The target is an epoxide hydrolase from Mycobacteriales.

Target sequence: MRAIALISSPHPAALRRSTLTRRDQRHALLPTLLRYQLPIWPERLLTRNNAAEIERLVRARGCAKWLASEDFSQAIDHLRQAIQIPAAAHCALEYQRWAVRSQLRSEGRRFIRAMTQQLGMPLLHLRGDADPYVLADPVERTQRYAPHGRYISIAGAGHFSHEEAPEEVNRHLMRFLEQVHQLS

Starting minibinder sequence: HYSRLRPELRRPGEGVELDLPPDDALSEYARELAKYFTVDVVEVAGNRVYVFENLLDGVVIYIDQPQ

Modelled complex:
């Protein structure tokens, strides 16, 4: 039995459609996504000044309670160090670039369609309800492709639910894993 | 259980070999993620769990139960 859980990461086709059709999702995502398509400059922006841009992005997308916590202080130090590991910024950005290119290629579209049309596969989707980067509409569109999935909103969490609300996220993940095991 | 951002020295996708079916679109997606994400493999409740983390994106957790 195979299953998938997505945390703050909606179905790519649903996100694309939401960005093309919804002004709020477009304004939240598109400037950043287009910037990431540039060669070299996004890597330098993310890593310069001891990766200060990473902190700016995280503070813009995380919830205020987490940003004020001691947990955040440690998490942000680790994030700034991680993005500066050789090739880390490049690899992260290459995924964003691949995600755009794959929407234009038949193999990428076929893959995404196959993943969402597999009605027997369990799906769990977790999204922070305060996420200002990936709004609710991409998740609603994902439900149209995978109607048998479980879609759970994490109250008060922003874009980094697994860091902002780890106990709640882990509880949902463990319940899901137990359910998947029982279905086998 | 849950994904974590990793300040590890290991490059994304290196050192982890995915034991997944070769002719499956979902297996191809997981292999593509492994190129750009850090990957951990854990066993939980009889499930083989692949945890993919990307520093600019969310977390994808892929569950495969051996038959």
């Amino acid at each position: 039995m195979r299953a998938i859980a997505l945390i703050s990461s909606p179905h790519p086709a649903a996100l694309r459609r939401s960005t093309l059709t919804r002004r709020d999702q477009r304004h939240a995502l598109l400037p950043t996504l287009l910037r990431y398509q540039l060669p070299i400059w996004p890597e330098r922006l993310l890593t310069r000044n001891n990766a200060a841009e990473i902190e700016r992005l995280v503070r813009a997308r995380g919830c205020a309670k987490w940003l004020a916590s001691e947990d955040f202080s440690q998490a942000i130090d680790h994030l700034r160090q991680a993005i500066q590991i050789p090739a880390a910024a490049h690899c992260a950005l290459e995924y964003q670039r691949w995600a755009v290119r794959s929407q234009l290629r038949s193999e990428g579209r076929r893959f995404i369609r196959a993943m969402t049309q597999q009605l027997g596969m369990p799906l769990l989707h977790l999204r922070g309800d305060a996420d200002p980067y990936v709004l609710a509409d991409p998740v609603e569109r994902t439900q149209r492709y995978a109607p048998h999935g479980r879609y759970i909103s994490i109250a008060g969490a922003g874009h980094f639910s697994h860091e902002e609300a780890p106990e709640e996220v882990n509880r949902h993940l463990m319940r899901f894993l137990e359910q998947v095991h029982q279905l086998s | 259980h849950y994904s974590r951002l990793r300040p590890e020295l290991r490059r994304p996708g290196e050192g982890v070999e995915l034991d997944l079916p070769p002719d499956d679109a979902l297996s191809e997606y997981a292999r593509e993620l492994a190129k750009y994400f850090t990957v951990d493999v854990v066993e939980v409740a009889g499930n083989r769990v692949y945890v993919f983390e990307n520093l600019l994106d969310g977390v994808v957790i892929y569950i495969d139960q051996p038959q």

All structures and binding effects described here were computed, and only experiments could confirm them.

With Phe37Met and Leu55Pro applied in the binder's loops, predicted binding was enhanced. Met37 kept the phenylalanine's contact with target Tyr95, while Pro55 added target Leu79 to the leucine's partners, Ala82 and Ile83. A compact ring may suit that nonpolar patch, though neither edit was tested alone. This design became the running best.

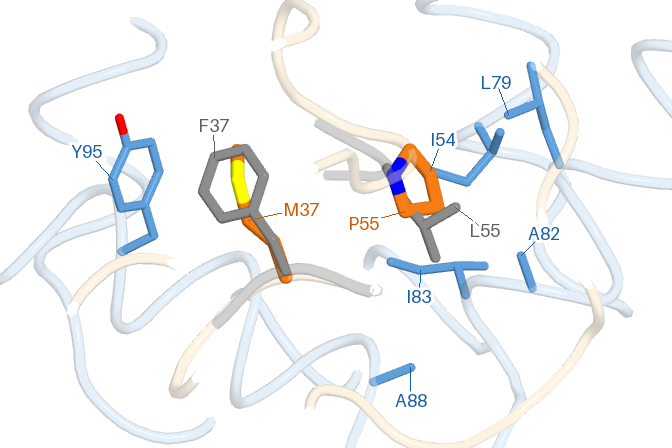
Leu55Pro and Phe37Met, with old side chains gray, new ones orange, and target residues including Leu79, Ala82, Ile83 and Tyr95 blue. Only one of the repeated predictions is pictured each time, with dashes for its possible hydrogen bonds; the discussion ignores those that don't recur across predictions.

When Pro55Val was made, modelled binding was essentially untouched. Valine covered the same patch and also reached target Ile54, suggesting that another small nonpolar residue could serve here. Proline stayed.

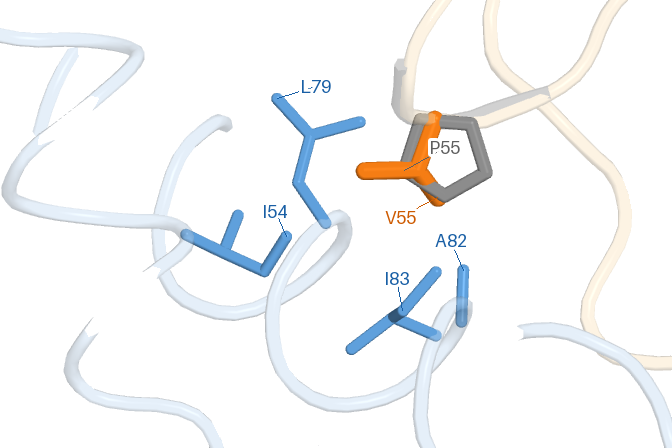
Pro55Val with target Ile54, Leu79, Ala82 and Ile83.

Against the running best, the Arg6Ala, Asp24Gly and Ala45Gln variant was predicted to bind more weakly. These loop edits removed the salt bridges from binder Arg6 to target Asp71 and Glu163, and from binder Asp24 to target Arg2. New hydrogen bonds, from Ala6 to target Asn170 and from Gln45 to target Glu178 and His181, apparently did not make up for the lost charge pairs.

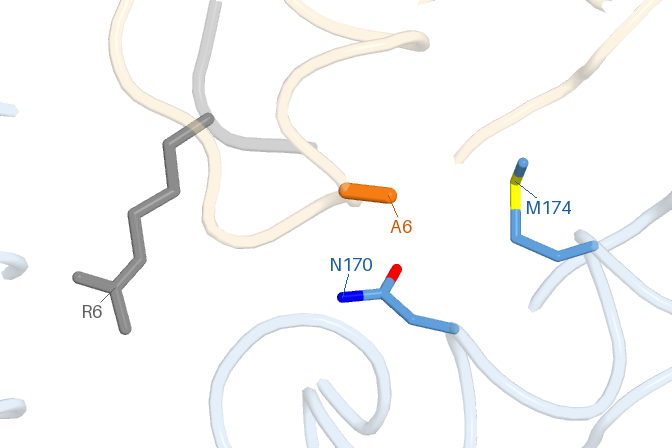
Arg6Ala with target Asn170 and Met174.

With Leu5Asn applied, computed binding was reduced. This loop leucine had rested against target His162, whereas asparagine found no lasting partner. The polar amide was probably a poor substitute for nonpolar contact with the ring.

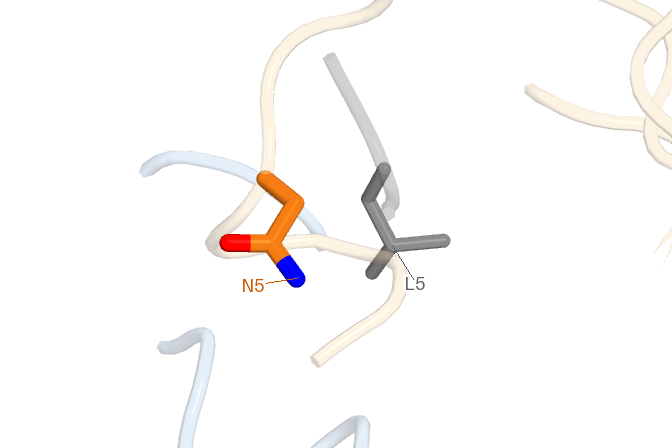
Leu5Asn, with no target residue near enough to be drawn.

Making Val60Pro improved the expected binding. This loop position left target Ile4 and Leu6 for Ile7 and His162, while binder Val59 lost its backbone hydrogen bond to target Ile7. Proline restricts the backbone and may have favored a different seating of the loop and the strand after it. The edit was carried forward.

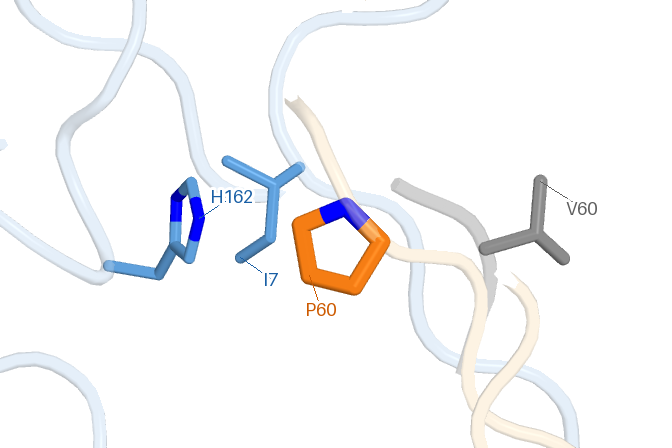
Val60Pro with target Ile7 and His162.

The design combining Tyr2Glu, Pro55Val and Pro60Lys was predicted to bind far more weakly than the running best. Glu2 lost the tyrosine's contacts with target Pro166 and Glu167, Lys60 traded target Ile7 and His162 for Leu6 and a hydrogen bond to Ser9, and the binder shifted. Val55 now met target Ile54, Leu79 and Phe160. Since valine had been tolerated earlier, the two new charges were the likelier causes.

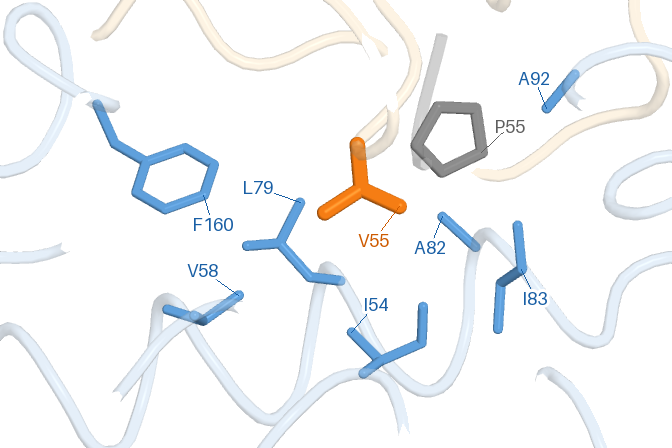
Pro55Val among target residues including Ile54, Leu79 and Phe160.

With Ala25Pro applied, modelled binding was maintained. Near the start of the binder's helix, where proline is often tolerated, alanine had only grazed target Ala114 and Met115, and proline merely brushed Met115. The running best was unchanged.

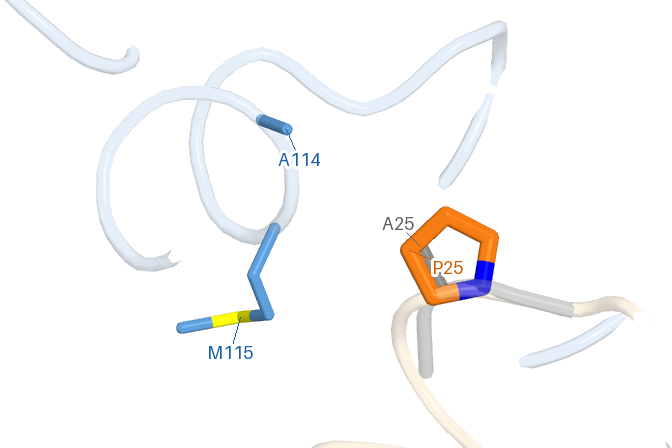
Ala25Pro with target Ala114 and Met115.

When Pro55Met and Gly58Leu were made in the same loop, predicted binding was severely compromised. Met55 kept target Ala82 and Ile83 and added Ala88, but Leu58 exchanged glycine's backbone hydrogen bond to target His162 for contact with Phe160. Farther away, binder Tyr2 lost target Pro166 and Glu167, and binder Arg4 lost its salt bridge to target Asp71. Extra bulk at either position may have distorted the loop.

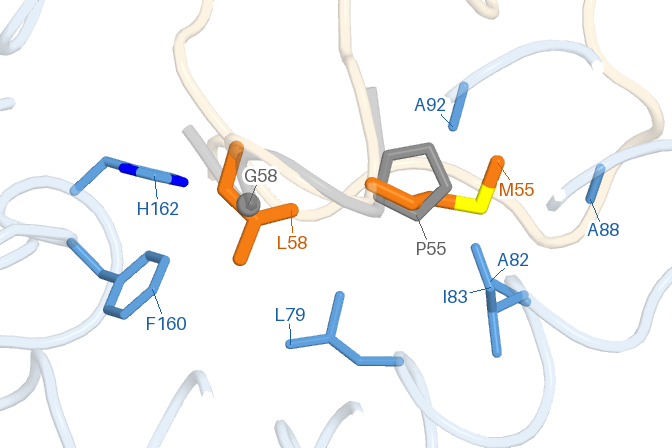
Pro55Met and Gly58Leu with target residues including Ala82, Ile83, Phe160 and His162.

Compared with the running best, the Tyr29Leu and Asn54Tyr variant had weaker computed binding. In the helix, Leu29 kept target Met115 but lost Ile4. In the loop, Tyr54 preserved the hydrogen bond to target Ala92, touched Tyr95 and formed another with Gln96, although binder Tyr2 again lost target Pro166 and Glu167. The local gains seem not to have offset the losses elsewhere.

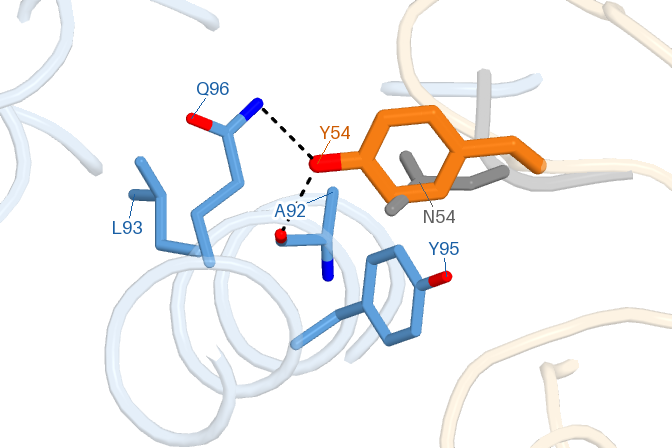
Asn54Tyr with target Ala92, Leu93, Tyr95 and Gln96.

With Leu9Tyr applied, expected binding held about level. The loop leucine had lain along a target helix at His78, Gln81, Ala82 and Ile85, and tyrosine kept only His78 and Ala82. The contacts did not explain why this cost so little. Leucine was retained.

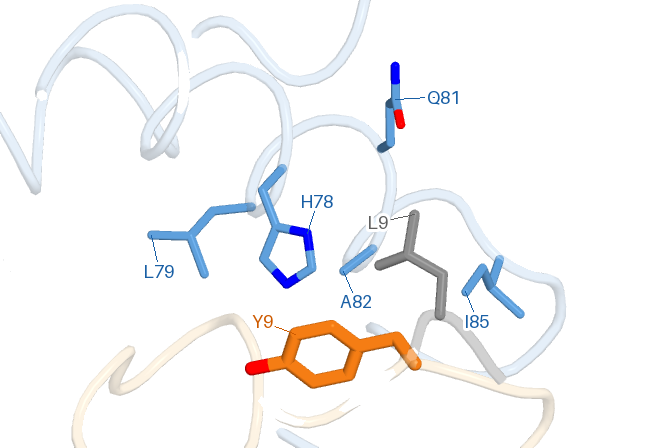
Leu9Tyr with target His78, Leu79, Gln81, Ala82 and Ile85.

Making Ser3Glu, Ala25Pro and Asp64Ile together improved predicted binding. Glu3 kept serine's backbone hydrogen bond to target Asn170, and Pro25 settled against target Met115 and Gln118. In the binder's last strand, Ile64 held on to target Ala3 and Leu177, giving up a hydrogen bond to His181 but gaining Phe176. Replacing a charge in these nonpolar surroundings plausibly helped, though that edit was never isolated. All three entered the running best.

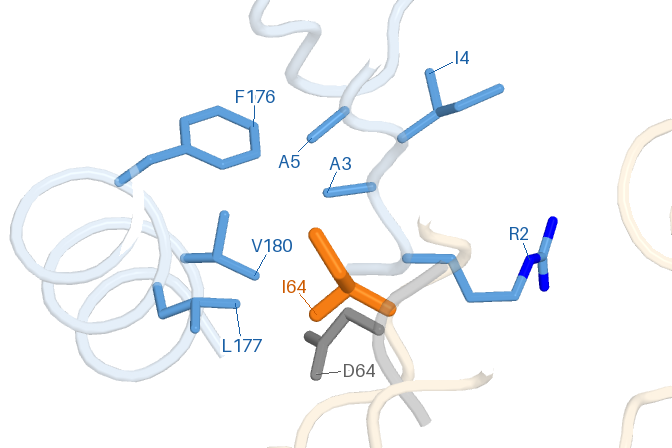
Asp64Ile with target residues including Ala3, Phe176 and Leu177.

Against this running best, the Glu3Asp, Pro55Leu and Pro60Ile variant was modelled as the weaker binder. Asp3 lost target Asn170, Leu55 swapped target Ile83 for Leu79, and binder Arg4 lost its salt bridges to target Asp71 and Glu163. Ile60 kept proline's partners and even added a backbone hydrogen bond to target Ile7, so the loss of loop rigidity may have mattered more than that bond.

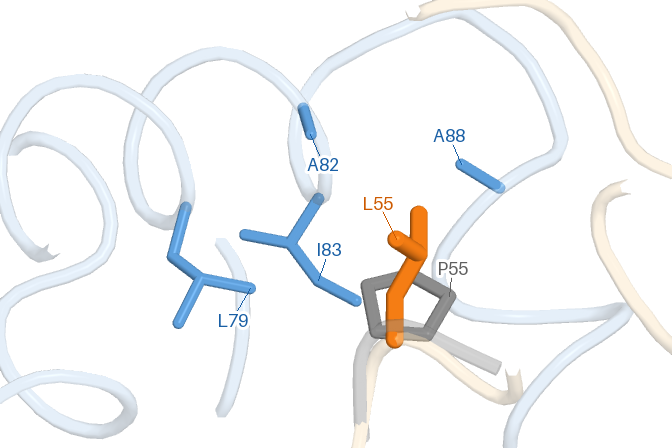
Pro55Leu with target Leu79, Ala82, Ile83 and Ala88.

With Glu3Asp applied alone, computed binding was maintained. The loop's hydrogen bond to target Asn170 vanished again, suggesting that it was dispensable and that the previous decline owed more to replacing one or both prolines. Glu3 stayed.

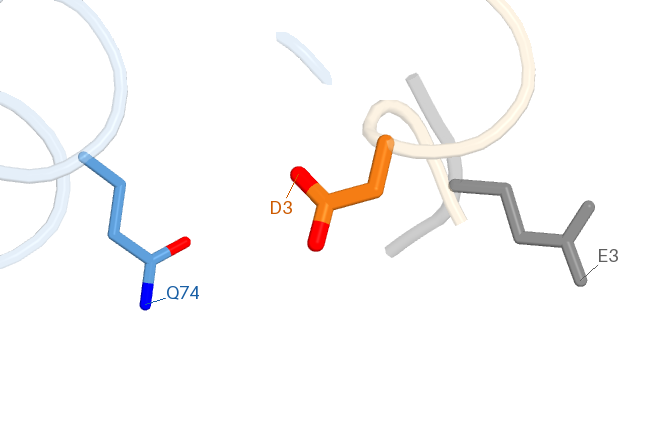
Glu3Asp with target Gln74.

When Asn47Gln, Asn54Val and Leu56Met were made, expected binding was compromised. In the binder's second strand, Gln47 still hydrogen-bonded to target Leu177 but leaned on His181 instead. In the following loop, Val54 gained target Tyr95 but lost the hydrogen bond to Ala92, which its side chain cannot make, and Met56 lost target Leu46 from the leucine's hydrophobic pocket. Any of these could have contributed.

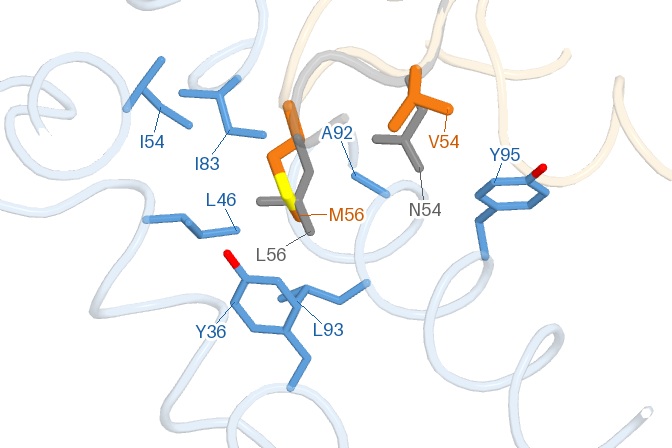
Leu56Met and Asn54Val with target residues including Tyr36, Leu46, Ala92 and Tyr95.

The Asp24Gln variant and the running best were predicted to bind about equally. Just before the binder's helix, glutamine replaced the salt bridge to target Arg2 with a hydrogen bond, so a neutral polar partner appeared sufficient. Aspartate was kept.

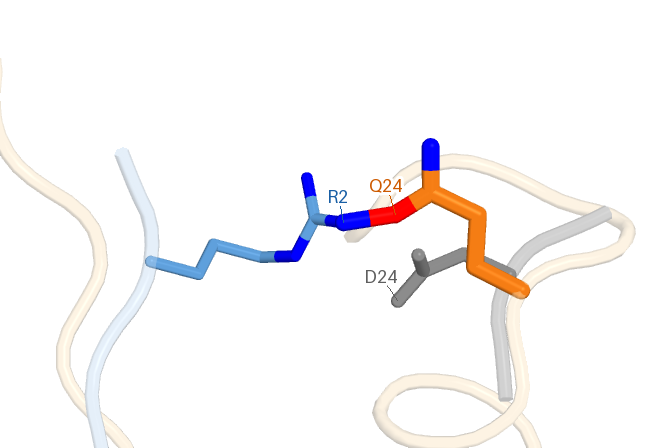
Asp24Gln with target Arg2.

With Glu32Trp and Gly46Tyr applied, modelled binding stayed much the same. In the helix, Trp32 added target Tyr95 to the existing Trp98 contact, while loop residue Tyr46 lay against target His181 and kept its backbone hydrogen bond there. Losses elsewhere, including binder Tyr36 against target Trp98, may have cancelled these gains. Neither edit was carried forward.

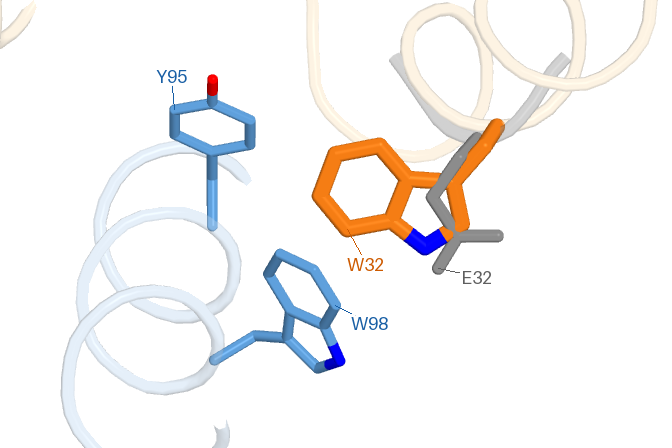
Glu32Trp with target Tyr95 and Trp98.

Making Glu53Leu left predicted binding about where it was. This second-strand position exchanged a hydrogen bond to target His78 for nonpolar contact with target Leu79, seemingly an even trade, and glutamate stayed.

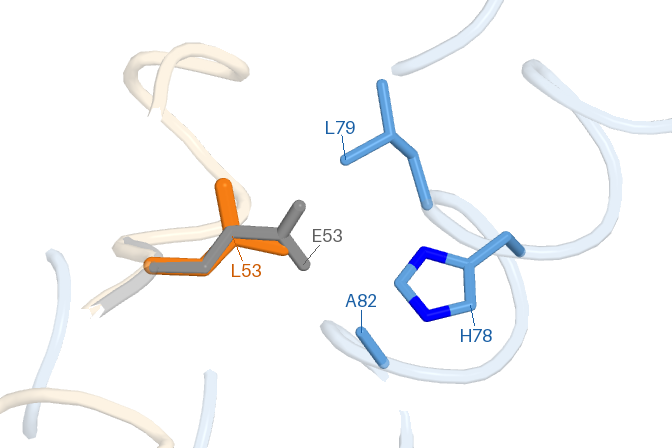
Glu53Leu with target His78, Leu79 and Ala82.

The best design overall carried Ser3Glu, Ala25Pro, Phe37Met, Leu55Pro, Val60Pro and Asp64Ile. It was predicted to bind far better than the start, with a confidently modelled interface.

Final sequence: HYERLRPELRRPGEGVELDLPPDDPLSEYARELAKYMTVDVVEVAGNRVYVFENPLDGVPIYIIQPQ

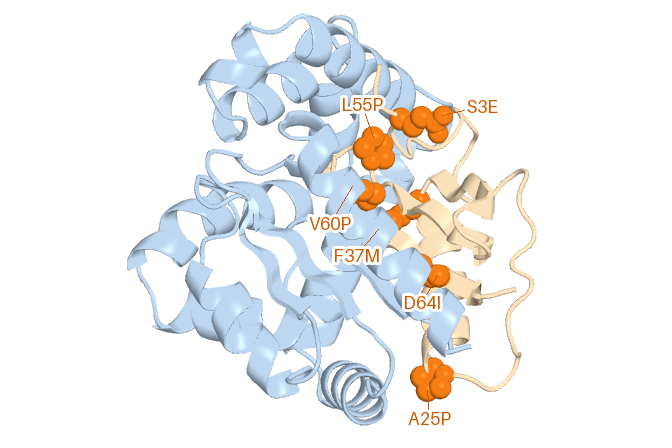
The final complex, with the target pale blue, the binder pale orange and side chains that differ from the start as orange spheres.

For this target, the predictions favored a compact, largely nonpolar loop at binder positions 54 to 60. That meant proline or valine at 55 against target Ala82 and Ile83, and, with the clearest support, proline at 60 against target Ile7 and His162. Combined edits also argued, less directly, for keeping binder Asn54 and Gly58, and Leu56 in the pocket of target Tyr36, Leu46, Ala92 and Leu93. In the favored model, binder Tyr62 and Ile64 paired through their backbones with target Ala5 and Ala3, with Ile64 also meeting target Phe176 and Leu177.

Elsewhere, the predictions favored leucine at binder position 5 and, more tentatively, tyrosines at 2 and 29, arginines at 4 and 6 facing the target's acidic Asp71 and Glu163, and a polar partner for target Arg2 at 24. They argued against crowding the 54 to 60 loop or stripping contacts from the binder's N-terminal segment, and showed no gain from designs with larger aromatic residues at 9, 32 or 46.